The target is ribonuclease VapC from Comamonadaceae.

Target sequence: MSVKYLLDTNTLIYAQKRQGQCLPRIAQHPSEGLVWSVVSLQELAFGMGKSAYPERMKAYLEALKHLYALLNFDGACAERAGQLRAQLALQGTPIGPYDLQIAATALVHGLTLVSRNTREFARVPGLLFEDWYE

Starting minibinder sequence: MSVREKAEGVGEAIYFLAEIIYHILRRMARSDDEDFIRRQGEALRNYAKLLRRLLRRYRRLREELR

Here is the predicted structure of the unmutated complex.
């Protein structure tokens, strides 16, 4: 039984650019153990739409779709995100909306979130996370 | 997407995967731990299976461009 990891948007960018240890760390796991989210796809598509040279990102997104399962942000994710948002608001420790959606996705699917933004994600109760940049 | 764009995407996946395989092989070459080498070999097998599928798809797409 292999532990499954949800790669956040910046981890995917770091892997593309061969920055830090993200690509070597990805290489430690079978492709079936790694997933990404439509939330990240949306963020990357936005960045591609603002780019003067979108061709490299376009090819990269197609590659990711072949390599790793792409998780939807479905009703279960939405309900968990709403619950988490309320909990964090009551604690006085809100996080960004895209980070919230990615965290909720990881919680729903029992995944370890891979992100360099560890300070924000440390606020999320029950979330397992790792930083693969270092 | 056009056939050309699909071929470019599959080619990028092959290149990305080849780099992952390089890192696996490099770690295996630097280790004397037989259990570690065996586990990396298992990971390598998983990526090699995907590589074979992508190479077949890439060849088909390239033939469509001729």
């Amino acid at each position: 039984m292999s532990v499954k990891y949800l790669l956040d948007t910046n981890t995917l960018i770091y892997a593309q650019k061969r920055q830090g240890q993200c690509l070597p760390r990805i290489a430690q796991h079978p492709s079936e153990g790694l997933v990404w989210s439509v939330v990240s796809l949306q963020e990357l598509a936005f960045g591609m739409g603002k780019s003067a040279y979108p061709e490299r990102m376009k090819a990269y997104l197609e590659a990711l779709k072949h390599l790793y399962a792409l998780l939807n942000f479905d009703g279960a994710c939405a309900e968990r995100a709403g619950q988490l948002r309320a909990q964090l608001a009551l604690q006085g420790t809100p996080i960004g909306p895209y980070d919230l959606q990615i965290a909720a996705t990881a919680l729903v699917h029992g995944l370890t979130l891979v992100s360099r933004n560890t300070r924000e994600f440390a606020r999320v109760p029950g979330l397992l996370f790792e930083d693969w940049y270092e | 997407m056009s056939v050309r764009e699909k071929a470019e995407g599959v080619g990028e996946a092959i290149y990305f995967l080849a780099e992952i395989i390089y890192h696996i092989l490099r770690r295996m070459a630097r280790s004397d731990d037989e259990d570690f080498i065996r586990r990396q070999g298992e990971a390598l097998r998983n990526y090699a299976k995907l590589l074979r599928r992508l190479l077949r798809r890439y060849r088909r797409l390239r033939e469509e461009l001729r």

All structures and binding changes here are computed rather than measured, and reflect how a structure predictor rates each mutant's interface.

Q: What happens when the starting binder takes L17K, in its first helix?

A: The mutation is predicted to be very damaging. L17 only grazes the target's L67, yet with lysine there the binder cannot be placed with confidence. So slight a contact hardly explains the loss; perhaps the charge is poorly accommodated where leucine helps the binder's own helices pack. The starting design remains the running best.

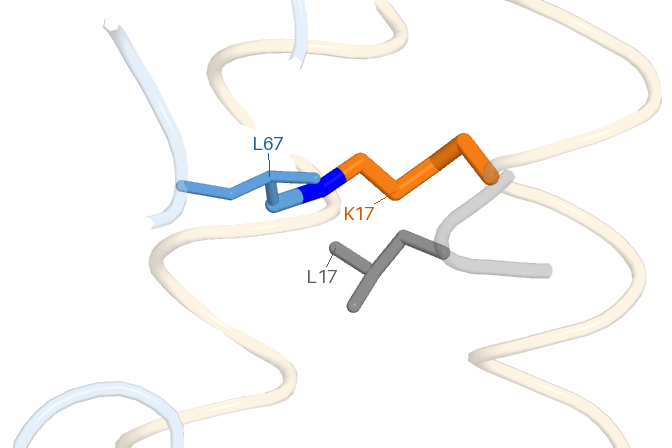
L17K is shown beside target L67, with the old side chain in gray, the new one in orange and the target in blue. Only one of the repeated predictions is pictured each time, with dashes for its possible hydrogen bonds; only those that persist from model to model count as bonds in the text.

Q: How does F16W, a larger aromatic ring in the first helix, compare?

A: It scores about level with the running best and is not kept. F16 rests against target A15, L23, Y60, L67 and Y68, and tryptophan covers much the same patch, trading Y68 for R18. Elsewhere, binder R27 loses its hydrogen bond to the backbone of target A27. This largely hydrophobic surface seems to accept either ring.

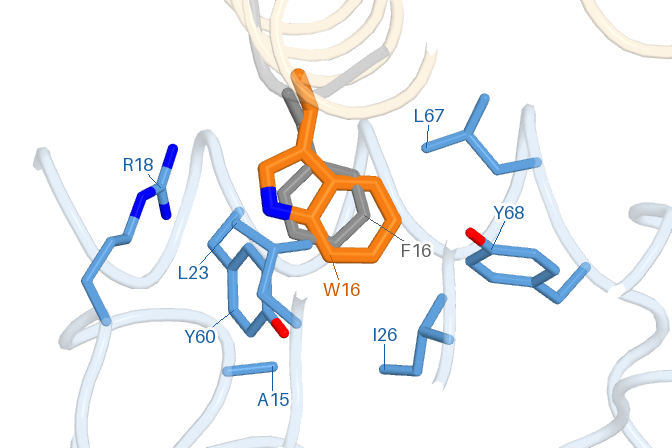
F16W is shown among target A15, R18, L23, I26, Y60, L67 and Y68.

Q: What does reversing a charge in the first helix with E19K do?

A: This mutant is predicted to bind worse, so E19 stays. The glutamate lies against target R18 and L23 and forms a salt bridge with R18, whereas the lysine mutant has no reliable modelled position. The likely reason is that an attraction has given way to two neighboring positive charges.

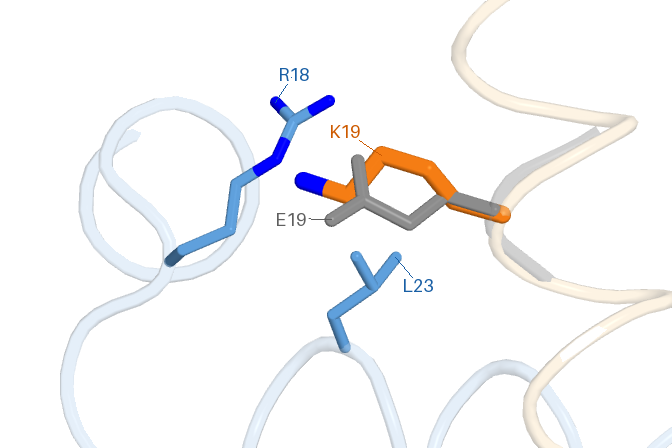
E19K is overlaid on the earlier design's pose, next to target R18 and L23.

Q: And R27V, late in the first helix?

A: It scores far above the starting design and becomes the running best. Arginine hydrogen bonds to the backbone of target A27, while valine merely brushes target A27 and Q28. The binder also shifts: its E5 reaches target E55, its H23 meets target L23, and its Y15 gains a backbone hydrogen bond with target R18, as its F16 leaves target L67 and Y68. Removing the long, charged side chain may let the whole helix settle more favorably.

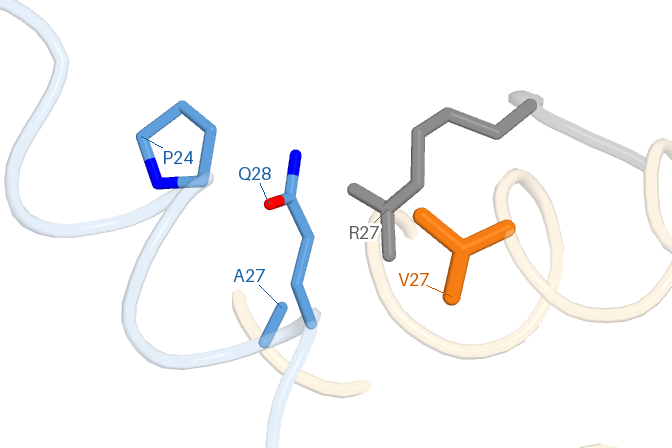
R27V is shown with target P24, A27 and Q28.

Q: With V27 in place, how does Y15E in the first helix fare?

A: It is predicted to be helpful and is carried forward. Both residues make a backbone hydrogen bond with target R18, so the new contacts lie elsewhere: binder E12 forms a salt bridge with target R56, and binder Q40 touches target P30. An extra negative charge may suit the target's arginines, though the contacts at position 15 do not themselves explain the gain.

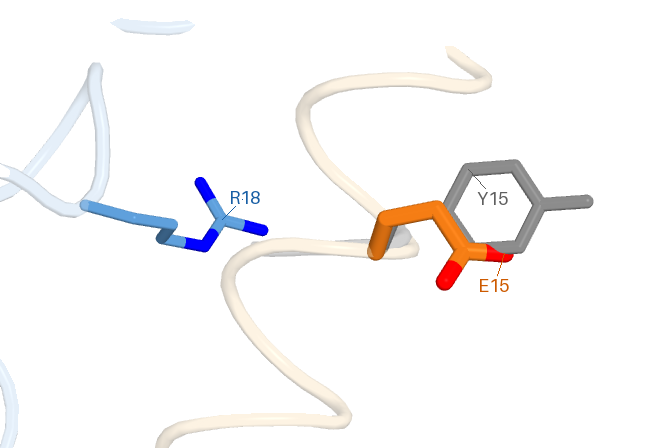
Y15E is shown beside target R18.

Q: What if the binder's aromatic ring at position 16 becomes an amide, in F16Q?

A: The mutant scores far below the running best and is dropped. F16 now nestles among target A15, Q16, R18, L23 and Y60; with glutamine, no trustworthy arrangement of the complex emerges. A flexible polar side chain probably cannot replace the broad nonpolar face that the ring offers this patch.

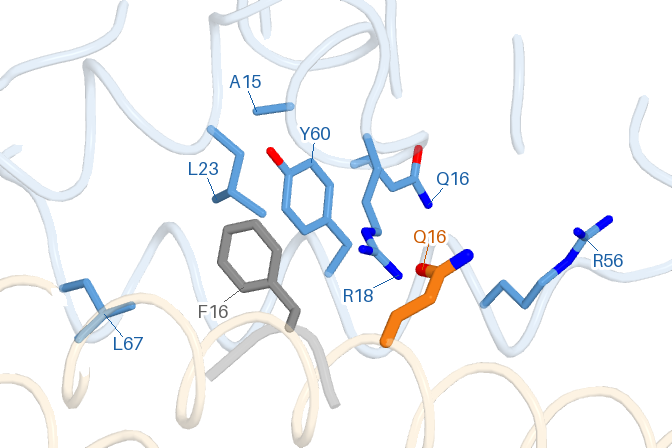
F16Q is shown among target A15, Q16, R18, L23, R56, Y60 and L67.

Q: How does I20F/A43E, with one mutation in each helix, turn out?

A: The pair is predicted to be very harmful, and neither mutation is kept. In the running best, binder I20 sits against target L23, and binder A43 lightly touches target P30 and S31. The mutant's placement is uncertain. The ring could be too bulky, or the glutamate could crowd the target's loop, but the two effects cannot be separated.

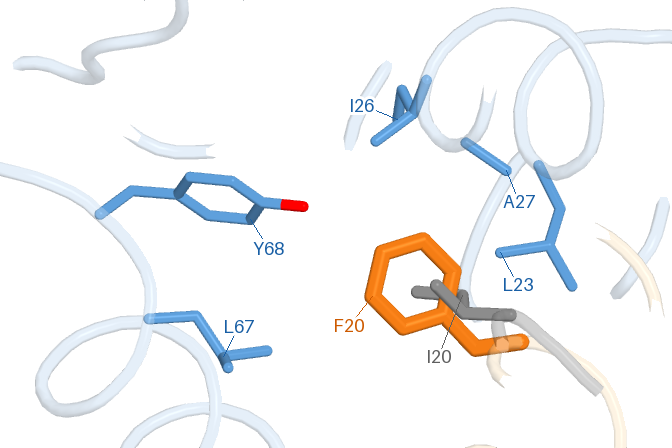
I20F is shown with target L23, I26, A27, L67 and Y68.

Q: What about A13M/Y47E, again spanning both helices?

A: This mutant is predicted to bind much worse and is set aside. Binder A13 touches target A59, while binder Y47 lies against target S31, L67 and Y68 and hydrogen bonds to Y68. After the mutations, the binder finds no convincing position. Exchanging that well-connected tyrosine for a charge is a plausible cause, although the longer methionine may also contribute.

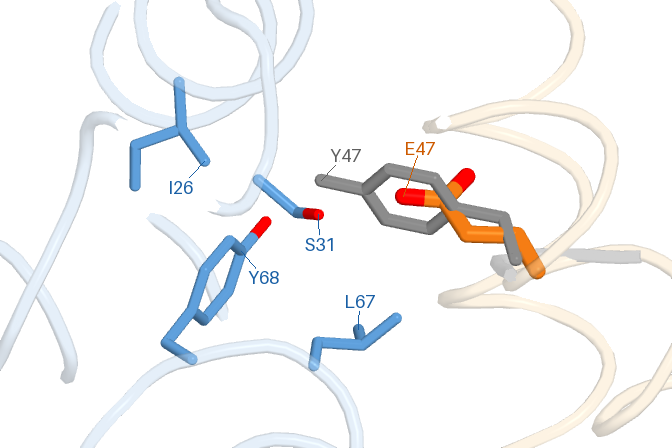
Y47E is shown with target I26, S31, L67 and Y68.

Q: Where does R39K/L50V, both in the second helix, land?

A: It scores about the same as the running best, which stays. Lysine keeps the arginine's contact with target P30, and valine keeps the leucine's contacts with target A63, H66 and L67. Binder Q40 loses touch with target P30, and binder E42 approaches the similarly charged target E32, with no evident net cost. Preserving each side chain's character seems sufficient here.

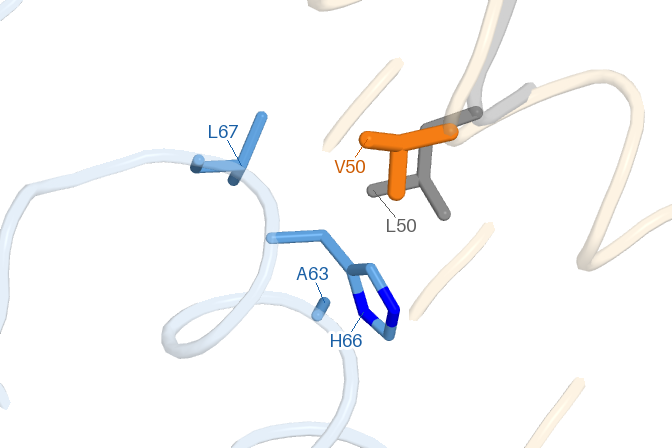
L50V is shown against target A63, H66 and L67.

Q: What comes of I24V/A43S, which trims a side chain in the first helix and adds a hydroxyl in the second?

A: The pair is predicted to be advantageous and joins the running best. Valine touches target A27 just as isoleucine does. Where alanine only skims target P30 and S31, serine hydrogen bonds to the S31 backbone, and binder N46 gains a hydrogen bond to S31 too. These bonds may outweigh the contacts lost between binder A13 and target A59 and between binder Q40 and target P30, but neither mutation can be credited alone.

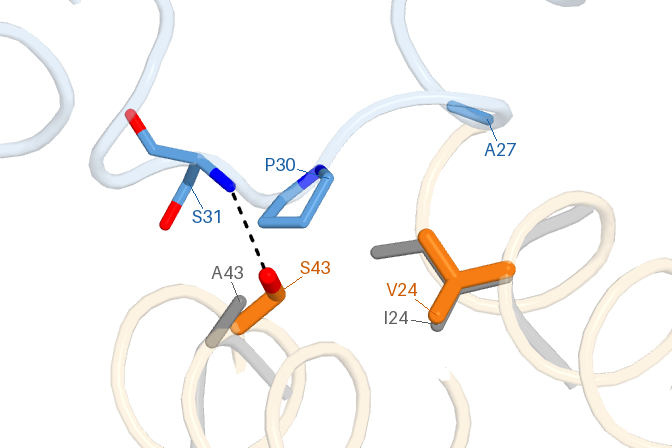
I24V/A43S is shown with target A27, P30 and S31.

Q: How does an aromatic residue in the second helix, L50Y, affect this design?

A: It is predicted to be tolerated, with no real gain, so leucine stays. Tyrosine retains the contacts with target A63 and H66 but gives up the one with L67. The position appears to have room for a larger side chain without rewarding it.

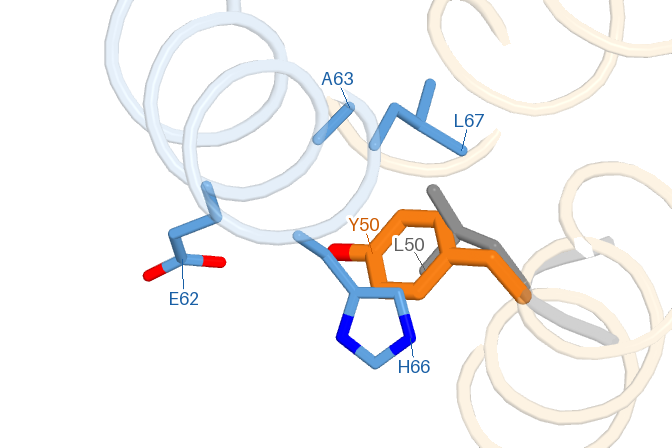
L50Y is shown with target E62, A63, H66 and L67.

Q: What is the effect of I20L/R39H, one mutation per helix?

A: The mutant scores on a par with the running best and is not adopted. Leucine, like isoleucine, meets target L23 and A27. Histidine still touches target P30 but lacks the hydrogen bond to target S2 and the salt bridge to target E32 that binder R39 now makes. Binder N46 also loses its bond to target S31. These polar links may therefore add little, unless the leucine compensates for them.

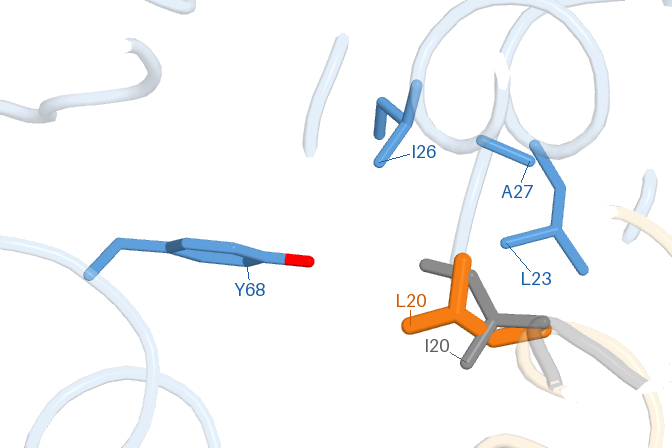
I20L is shown with target L23, I26, A27 and Y68.

Q: What follows from swapping one ring for another in the first helix, with H23Y?

A: Predicted binding is essentially unchanged, and H23 stays. Histidine rests on target L23 and P24, and tyrosine extends that contact to A27. Either ring seems adequate, a reminder that touching more residues need not improve a design.

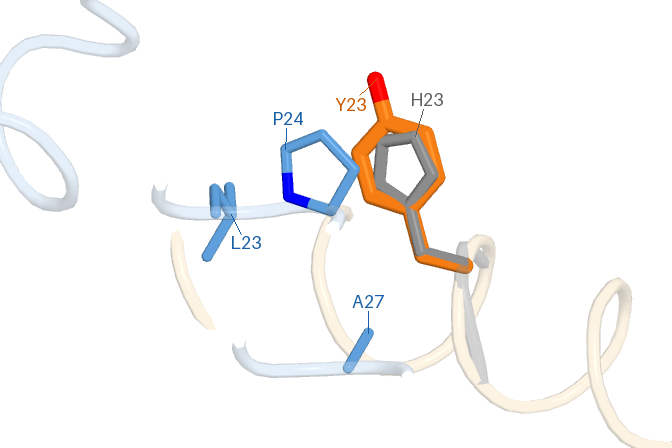
H23Y is shown beside target L23, P24 and A27.

Q: How does the second helix take a more flexible side chain, L50M?

A: The mutation is predicted to be harmless but brings no advantage, and it is left behind. Methionine keeps the leucine's contacts with target A63, H66 and L67 and also reaches E62. Binder A13 regains target A59, while binder E5 parts from target E55. Position 50 appears to accept nonpolar surface in several shapes.

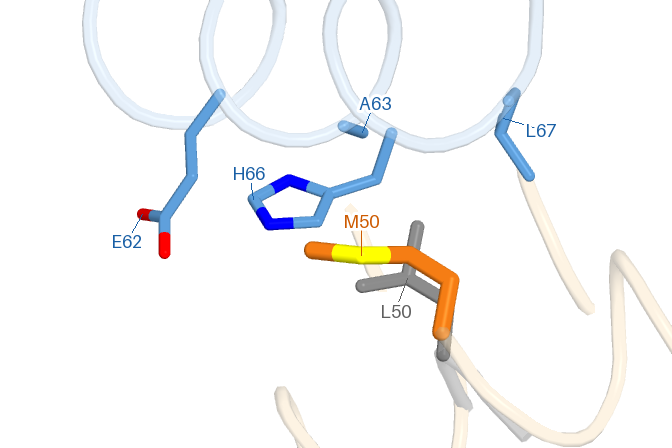
L50M is shown against target E62, A63, H66 and L67.

Q: What does Q40W, early in the second helix, bring?

A: It is predicted to be severely damaging, so Q40 remains. Tryptophan preserves the hydrogen bond to the backbone of target A27 and adds contacts with target Q28, H29 and P30. Meanwhile, binder F36 loses target Q28, and binder E42 nears target E32, a like-charge pairing that is tolerated in R39K/L50V. The contacts do not readily explain so large a drop, though the bulky ring may strain the fit against this loop.

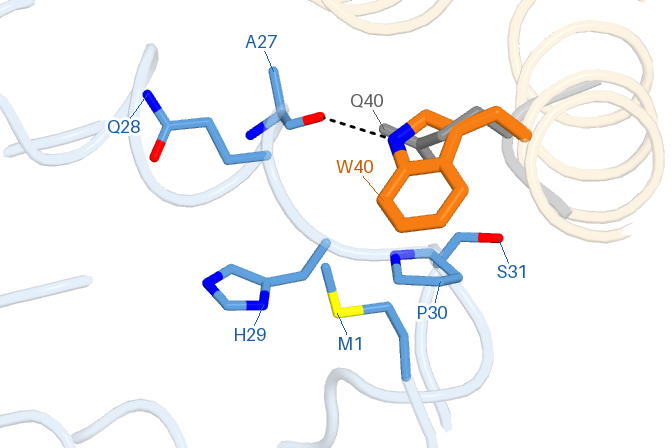
Q40W is shown with target M1, A27, Q28, H29, P30 and S31.

Q: And M1H/N46S, at the binder's N-terminus and in its second helix?

A: This mutant scores roughly even with the running best and does not replace it. Histidine touches target P54 and E55 as methionine does. N46 hydrogen bonds to target S31 and the backbone of target L67, whereas serine only just reaches L67. Binder S43 gains a further hydrogen bond to target S31, which may offset the loss.

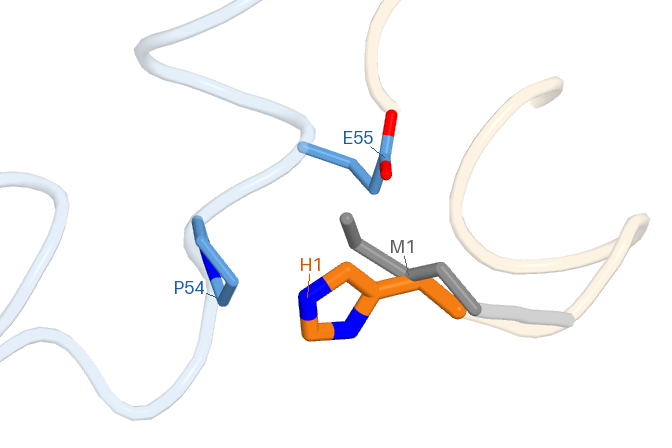
M1H is shown beside target P54 and E55.

Q: What happens when two first-helix glutamates change, in E5H/E12D?

A: The pair is predicted to be neutral and is not carried forward. Histidine maintains the contact with target E55, and aspartate keeps both the packing and the salt bridge with target R56. Either acid seems long enough to reach that arginine.

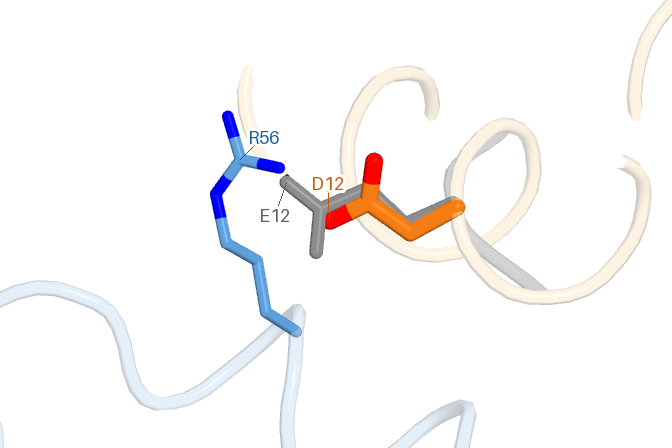
E12D is shown next to target R56.

Q: How does F16E, which adds an acid to the first helix, compare?

A: It scores far below the running best and is discarded. Of the ring's partners, target A15, Q16, R18, L23 and Y60, glutamate keeps only L23 and Y60, and it forms no salt bridge with R18. Binder S43 gains a hydrogen bond to target S31 as binder N46 loses one. As with glutamine, the likely problem is a smaller, polar side chain on a patch suited to a broad hydrophobic ring.

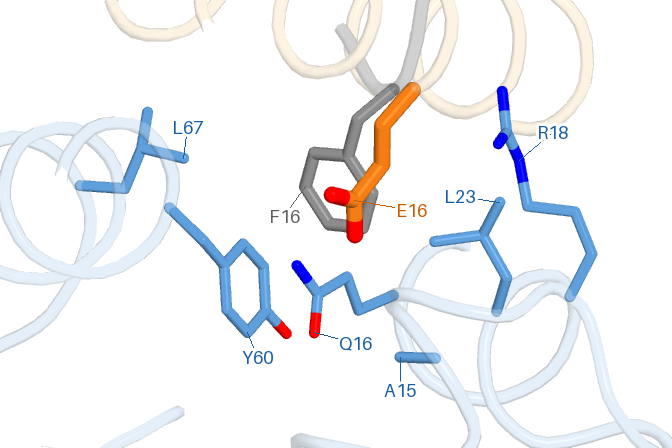
F16E is shown among target A15, Q16, R18, L23, Y60 and L67.

The best design overall carries Y15E/I24V/R27V/A43S. It is predicted to bind far better than the starting design, and its interface is modelled with confidence.

Final sequence: MSVREKAEGVGEAIEFLAEIIYHVLRVMARSDDEDFIRRQGESLRNYAKLLRRLLRRYRRLREELR

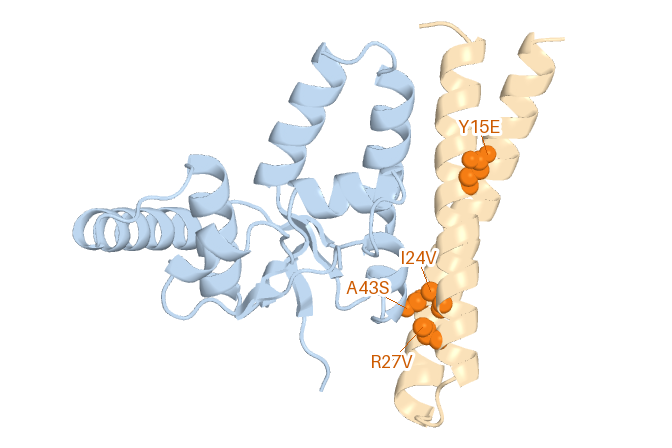
The final complex is shown with the target in pale blue, the binder in pale orange and the side chains that differ from the start as orange spheres.

Against this target, the predictions favor a first helix with an aromatic residue at binder position 16, covering the patch around target L23 and Y60. Phenylalanine and tryptophan score alike in the starting design, while glutamine and glutamate are very damaging in later ones. Acidic residues at binder positions 19 and 12 pair with target R18 and R56, and glutamate is preferred to tyrosine at 15. Valine in place of arginine at 27 gives the largest predicted gain, apparently by letting the binder reseat itself.

Along the second helix, the favored design meets the target's loop at S31 with a small hydrogen-bonding serine at 43, introduced together with valine at 24. It also keeps tyrosine at 47 against target L67 and Y68, though that residue is never tested alone. There is more freedom at binder position 50, which accepts several largely hydrophobic side chains, and at 23, which accepts either ring tried. Binder positions 1, 5, 39 and 46 tolerate the replacements made in paired mutants.

Besides preserving the ring at 16, the predictions favor avoiding lysine at binder positions 17 and 19, tryptophan at 40, and the combinations I20F/A43E and A13M/Y47E.